Client: How does a minibinder hold a site where oily and aromatic side chains lie among arginines and acids? The target is an Actinomycetes carboxymuconolactone decarboxylase family protein.

Target sequence: MPSRHDPEGSPGPAADALPDAGPRLSPLLEGRDERQVRALEPWGGERAANVFATLVRHTDLFEVWSPFAYKLLMDSALTPRLRELVILRVSWRIASSYEWGHHVRLARRAGLADGEIEALATPDPKLDSAFERTLVAATDELLADDEISAATWSGIGPELTSEQRVELVFLVGGYRMLASALRTLGVAAERPLPPLGHSSVPADSM

Starting binder: MIKEIEYEGKTYYADLEKVDDHYKVKLFRYDKNGKKLSLSPLLDIPESELKERVKKLVKDTYNFYDFDD

Folding the sequences together gives this model.
């Protein structure tokens, strides 16, 4: 739909080729005060990924956002598989290489095969589950139209509880918002990660 | 009450406080130096869901951190 650029062939390594175009807002890696240290503990503490180390620079906002993000990622009513399927689809549609790269590993641990991960970066993912294809449609509709269509919604209702349906909408919106922050602030990967649309790091960058 | 949970060779702790038919839960662990590290905000979990959700929290926490642990 119109809010997403067409990633035909994926931009590929060239989109990652400018390492000296550093972040617009650098991660807070040293000189954290006690409040910031505590706020980062659920997110890896001293090893917190750059997204959290960047966002904690606004500690007031981070402290109210963090429980929300934690609920969606660590304490979700959705199964890990469905959660990661949706996050990867959002990541691809918004073209967040950082979000994609980090969530490939989490998706594998949640039971997605490499072929399924790569399928989520195509216009019509060939997932075996009809319900999972419906979740992809719901995700795409939220991103393109800001609303899940009545037909797609009817396919979700029998499979998800009321809580899961609310979480689906907030998961898509939450990761859309986060992807915008990652891209706008220029948050860089901490290490080589699978490029957008890919399930593995190219061998020559490992 | 503090409950010890073993998962994939690591020890996690859940600090549990019952309030009516819910539990206030904080997940934490100790690093190699004995420093207490909080792994969650304060959670409010129905008693009927406690066992399942704490197991899931530990698994998801392990998967999240395992990069560099």
């Amino acid at each position: 739909m119109p809010s997403r650029h067409d990633p035909e062939g994926s931009p590929g390594p060239a989109a990652d080729a400018l390492p000296d175009a550093g972040p617009r807002l650098s991660p807070l890696l040293e000189g954290r005060d006690e409040r910031q240290v505590r706020a980062l503990e659920p997110w890896g503490g001293e090893r917190a990924a750059n997204v959290f180390a960047t966002l904690v620079r606004h500690t007031d906002l981070f402290e109210v956002w963090s429980p929300f993000a934690y609920k969606l990622l660590m304490d979700s009513a959705l199964t890990p598989r469905l959660r990661e399927l949706v996050i990867l689809r959002v990541s691809w549609r918004i073209a967040s290489s950082y979000e994609w790269g980090h969530h490939v590993r989490l998706a594998r641990r949640a039971g997605l095969a490499d072929g399924e991960i790569e399928a989520l970066a195509t216009p019509d993912p060939k997932l075996d589950s009809a319900f999972e294809r419906t979740l992809v449609a719901a995700t795409d509709e939220l991103l393109a139209d800001d609303e899940i269509s009545a037909a797609t919604w009817s396919g979700i209702g029998p499979e998800l509880t009321s809580e899961q349906r609310v979480e689906l909408v907030f998961l898509v919106g939450g990761y859309r918002m986060l992807a915008s922050a990652l891209r706008t602030l220029g948050v860089a990967a901490e290490r080589p990660l699978p490029p957008l649309g890919h399930s593995s790091v190219p061998a020559d960058s490992m | 009450m503090i409950k010890e949970i073993e998962y994939e060779g690591k020890t996690y702790y859940a600090d549990l406080e019952k309030v009516d038919d819910h539990y206030k839960v904080k997940l934490f662990r100790y690093d190699k130096n004995g420093k207490k590290l909080s792994l969650s905000p304060l959670l409010d979990i129905p008693e009927s869901e406690l066992k399942e959700r704490v197991k899931k929290l530990v698994k998801d926490t392990y998967n999240f951190y395992d990069f560099d642990d």

Consultant: It has to cover nonpolar surface while leaving buried polar groups with partners. Every structure and outcome here is computed, not measured. Each mutant is compared with the reference, the best binder so far.

Client: What does L37E/D68N do to the starting binder?

Consultant: It ranks about the same, so the start remains the reference. Binder position 37 has no lasting contact either way, and N68 gives up D68's contact with target R47, which appears dispensable.

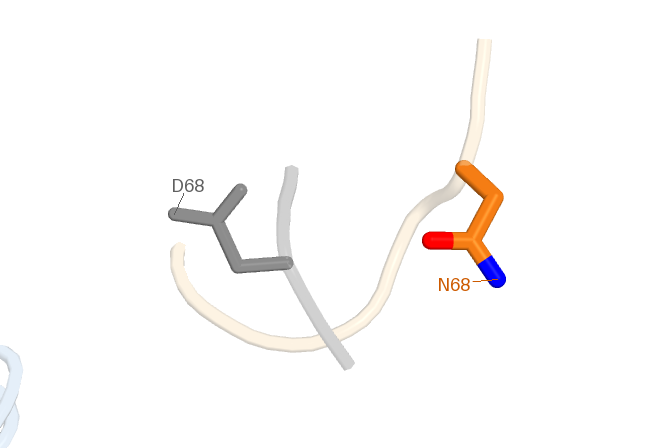
D68N, with the old binder overlaid on the new pose, is shown with the old side chain gray and the new orange; target residues, blue in close-ups, are too distant to appear. The close-ups each come from a single predicted structure, whose polar contacts are dashed; the text follows the consensus of the predictions, so the two can differ.

Client: And T61V/Y65F?

Consultant: Predicted affinity is higher, and this becomes the reference. Binder Y65 hydrogen-bonds to the target backbone at E41, P42 and G44. F65 loses those bonds but stays against target W43 and G44, reaches M74, and bonds through its backbone to R109. Binder V61, like the threonine, only grazes target Y70 and M74. Each substitution removes a hydroxyl, perhaps making burial cheaper, but their effects are inseparable.

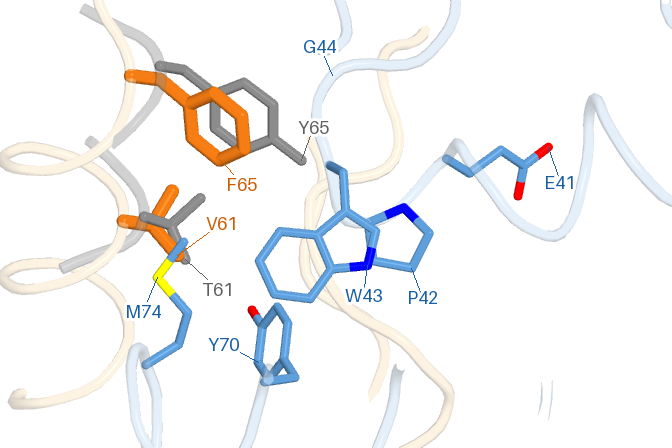
T61V/Y65F is shown with target E41, P42, W43, G44, Y70 and M74.

Client: What about F64L?

Consultant: By the model, it is far less likely to bind. Binder F64, on the helix, nestles among target W43, F52, L73, M74 and L106, with its backbone bonded to R105. With leucine, the binder cannot be placed reliably. This pocket probably needs the larger, flat ring.

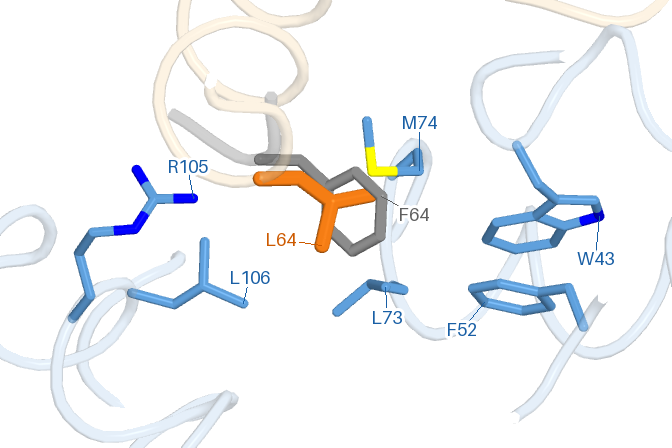
F64L is shown with target W43, F52, L73, M74, R105 and L106.

Client: S40N/L57A/F64Y?

Consultant: That ranks far worse. Binder Y64 keeps most of the pocket but loses target F52, and A57 no longer reaches target Y70 or M74. Binder N40 keeps the serine's contact with target Y70 and adds P42. A buried hydroxyl or the shortened side chain at 57 could be responsible.

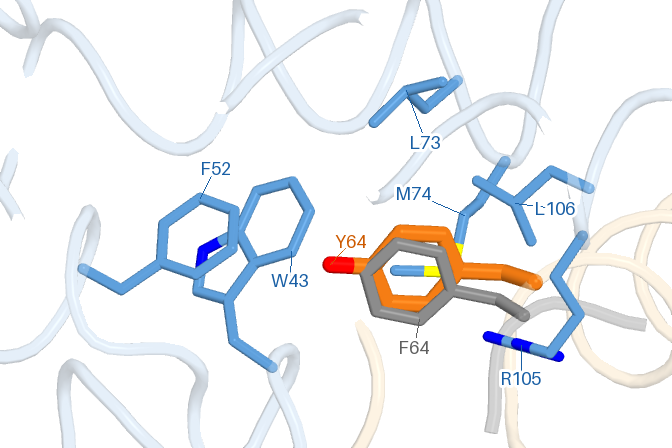
F64Y is shown with target W43, F52, L73, M74, R105 and L106.

Client: How does D60N fare?

Consultant: It is computed to be favorable and is carried forward. Binder D60 lies against target M74 and forms a salt bridge with R83. N60 keeps both partners, now hydrogen-bonding to R83, and adds a bond to the M74 backbone. An amide can donate as well as accept, which may suit this spot better than a charge.

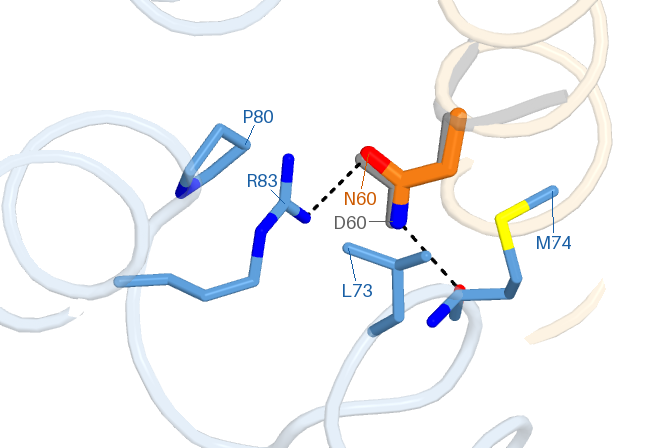
D60N is shown with target L73, M74, P80 and R83.

Client: And L57I?

Consultant: It ranks better, giving a new reference. Binder L57 touches target Y70 and M74, whereas I57 touches Y70 and D75. The different branching may fit better, though that exchange hardly explains the gain.

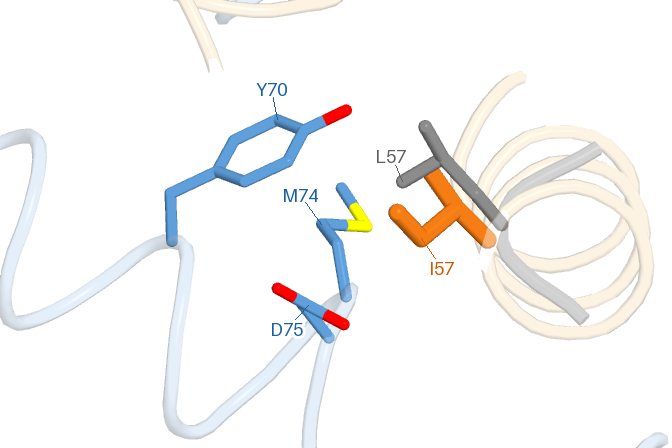
L57I is shown with target Y70, M74 and D75.

Client: What happens with K56R/I57R?

Consultant: Predicted affinity is far lower, and the model finds no dependable binding arrangement. In the reference, binder K56 bonds to the target S76 backbone and I57 rests against target Y70 and D75. A long, charged side chain may fit poorly at 57, but either arginine could be at fault.

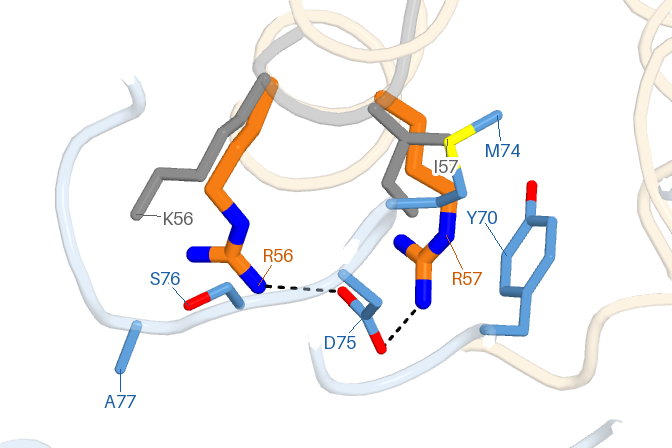
K56R/I57R is shown with target Y70, M74, D75, S76 and A77.

Client: L43N/F67I?

Consultant: The pair is computed to be unfavorable. Binder N43 loses the leucine's contact with target Y70, as do binder L39 and P41 nearby. Binder F67 only brushes target R47, and I67 makes no lasting contact. Uncovering Y70 seems the likelier cause.

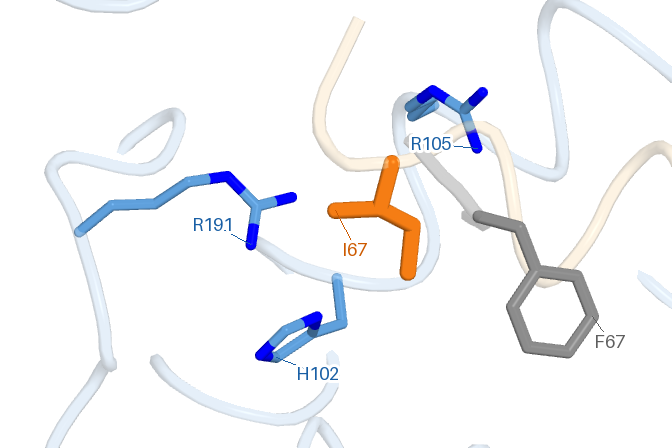
F67I, with the old binder overlaid on the new pose, is shown with target H102, R105 and R191.

Client: What about F65L?

Consultant: The ranking is essentially unchanged, and the reference keeps F65. Its ring lies against target W43 and G44, while leucine merely skims G44. Binder I57 gains target M74, among other shifts. Apparently a ring is optional here.

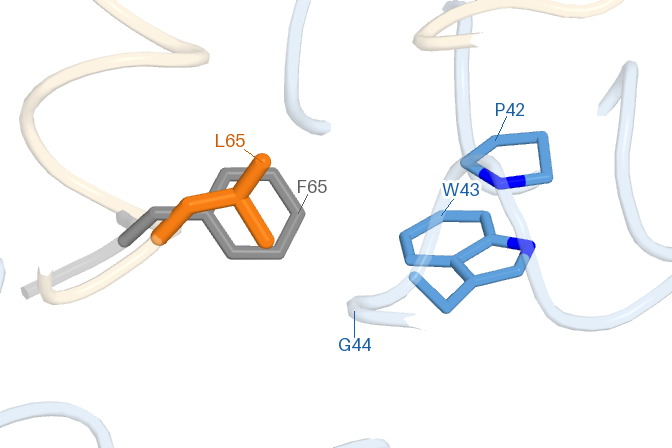
F65L is shown with target P42, W43 and G44.

Client: And N63V/F65Y?

Consultant: This mutant is less likely to bind, by the model. Binder V63 adds contacts with target L106 and A110 but loses N63's backbone bond to R105. Binder Y65 regains bonds to the target P42 and G44 backbone, while binder D66 loses its salt bridge with target R109. New contacts evidently need not mean a better prediction.

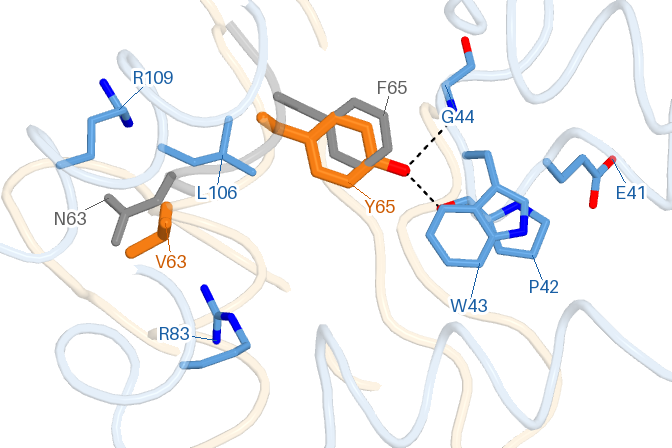
N63V/F65Y is shown with target E41, P42, W43, G44, R83, L106 and R109.

Client: D66E?

Consultant: Predicted affinity holds level, so D66 stays. The longer acid moves its salt bridge from target R109 to R105 and gains a backbone bond to R47, seemingly an even trade.

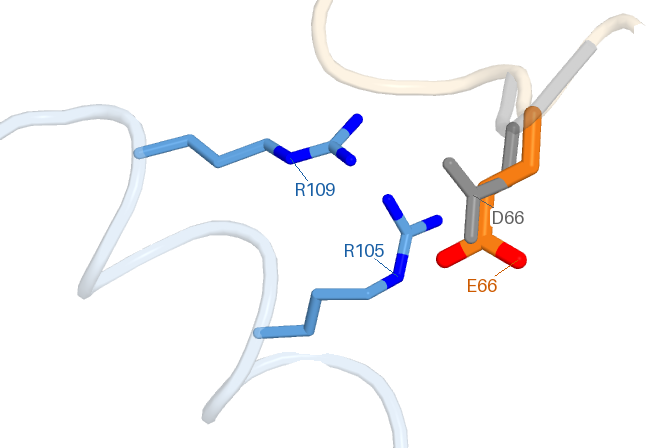
D66E is shown with target R105 and R109.

Client: How about L43M/K56T/F67W?

Consultant: It ranks alongside the reference without replacing it. Binder M43 covers target Y70 as leucine does, and W67 remains marginal to target R47. Binder T56 drops the lysine's bond to the target S76 backbone, suggesting that bond is not essential.

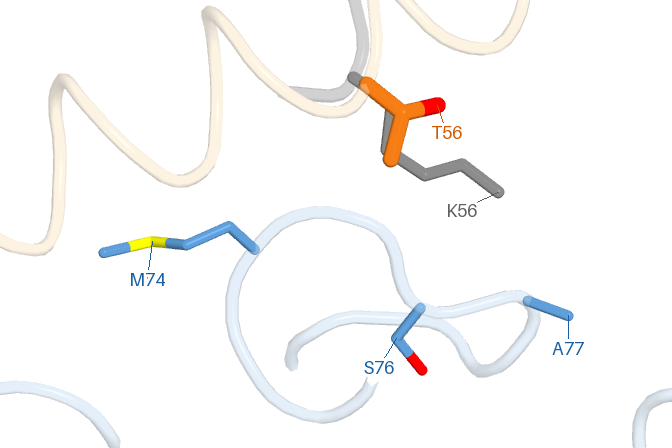
K56T is shown with target M74, S76 and A77.

Client: S38I/Y62H/N63D?

Consultant: The model rates this more likely to bind, and all three are carried forward. Binder D63 trades N63's backbone bond to target R109 for a salt bridge, keeping the bond to R105. Binder E8 also pairs with R109. Binder I38 touches target E41 as serine does, and position 62 still scarcely meets R109. Charge pairing is a plausible explanation, though no substitution is isolated.

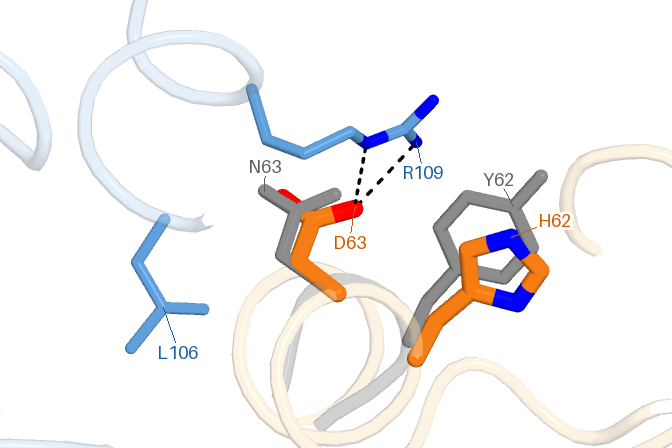
Y62H/N63D is shown with target L106 and R109.

Client: And S40Y/R53H/D63Y?

Consultant: That is computed to be strongly unfavorable. Target R109 loses its salt bridges with binder positions 63 and 8, and binder H53 offers target D75 a hydrogen bond in place of R53's salt bridge. Binder Y40 spreads onto target M74 and D75, while binder P41 and L43 leave target Y70. Lost charge pairs and crowding may both contribute.

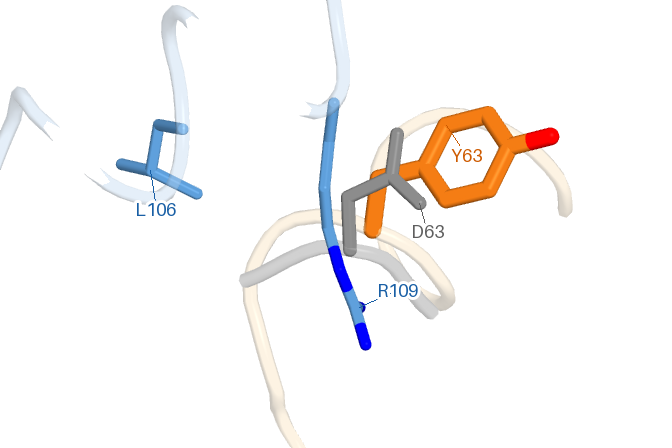
D63Y is shown with target L106 and R109.

Client: What does I57Q/H62D do?

Consultant: It ranks worse. Binder Q57 hydrogen-bonds to target Y70 and D75 but loses isoleucine's contact with M74. Binder D62, like the histidine, hardly reaches target R109, and binder E8 loses its salt bridge there. The new polar bonds may not repay the lost nonpolar cover.

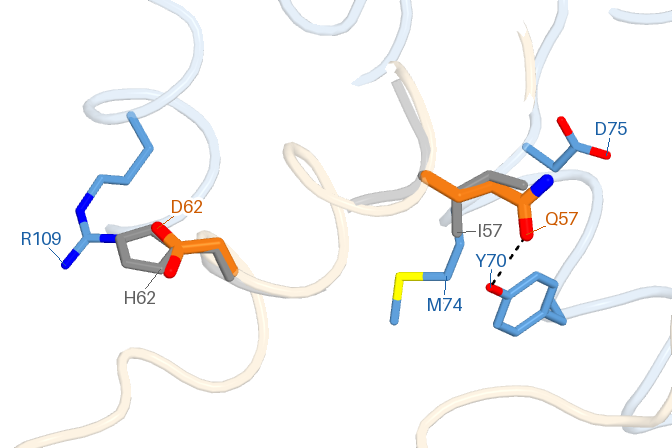
I57Q/H62D is shown with target Y70, M74, D75 and R109.

Client: L39E/S40T/K56R?

Consultant: Predicted affinity is lower. Binder E39 loses L39's backbone bond to target Y70 and sits near target E41, where repulsion is plausible. Binder T40 keeps the serine's contact with Y70, while R56 loses the lysine's bond to target S76. The individual costs are unresolved.

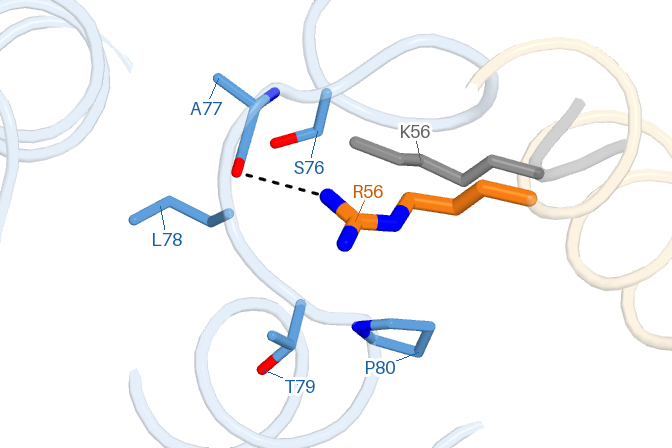
K56R is shown with target S76, A77, L78, T79 and P80.

Client: Which design comes out best overall?

Consultant: The one carrying S38I/L57I/D60N/T61V/Y62H/N63D/Y65F. It ranks far better than the start, and its interface is predicted with confidence.

Final binder: MIKEIEYEGKTYYADLEKVDDHYKVKLFRYDKNGKKLILSPLLDIPESELKERVKKIVKNVHDFFDFDD

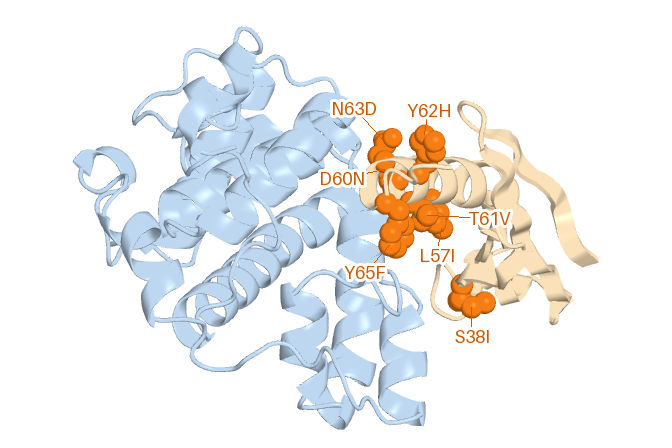
The final complex shows the target in pale blue, the binder in pale orange and the changed side chains as orange spheres.

Client: So what does this target want?

Consultant: The predictions favor a binder helix with phenylalanine at 64 in the target's W43, F52, L73, M74 and L106 pocket, isoleucine at 57 against target Y70, and asparagine at 60 bonding to the target's M74 backbone and R83. Evidence from combined substitutions supports an acid at binder 63 facing target R109, arginine at 53 facing target D75, and nonpolar side chains at 43 and 65. Binder positions 66 to 68 appear more forgiving.

The clearest thing to avoid is leucine at 64. The predictions also caution, less directly, against tyrosine at 64, tiny or polar residues at 57, arginine at 56, and an acid beside target E41.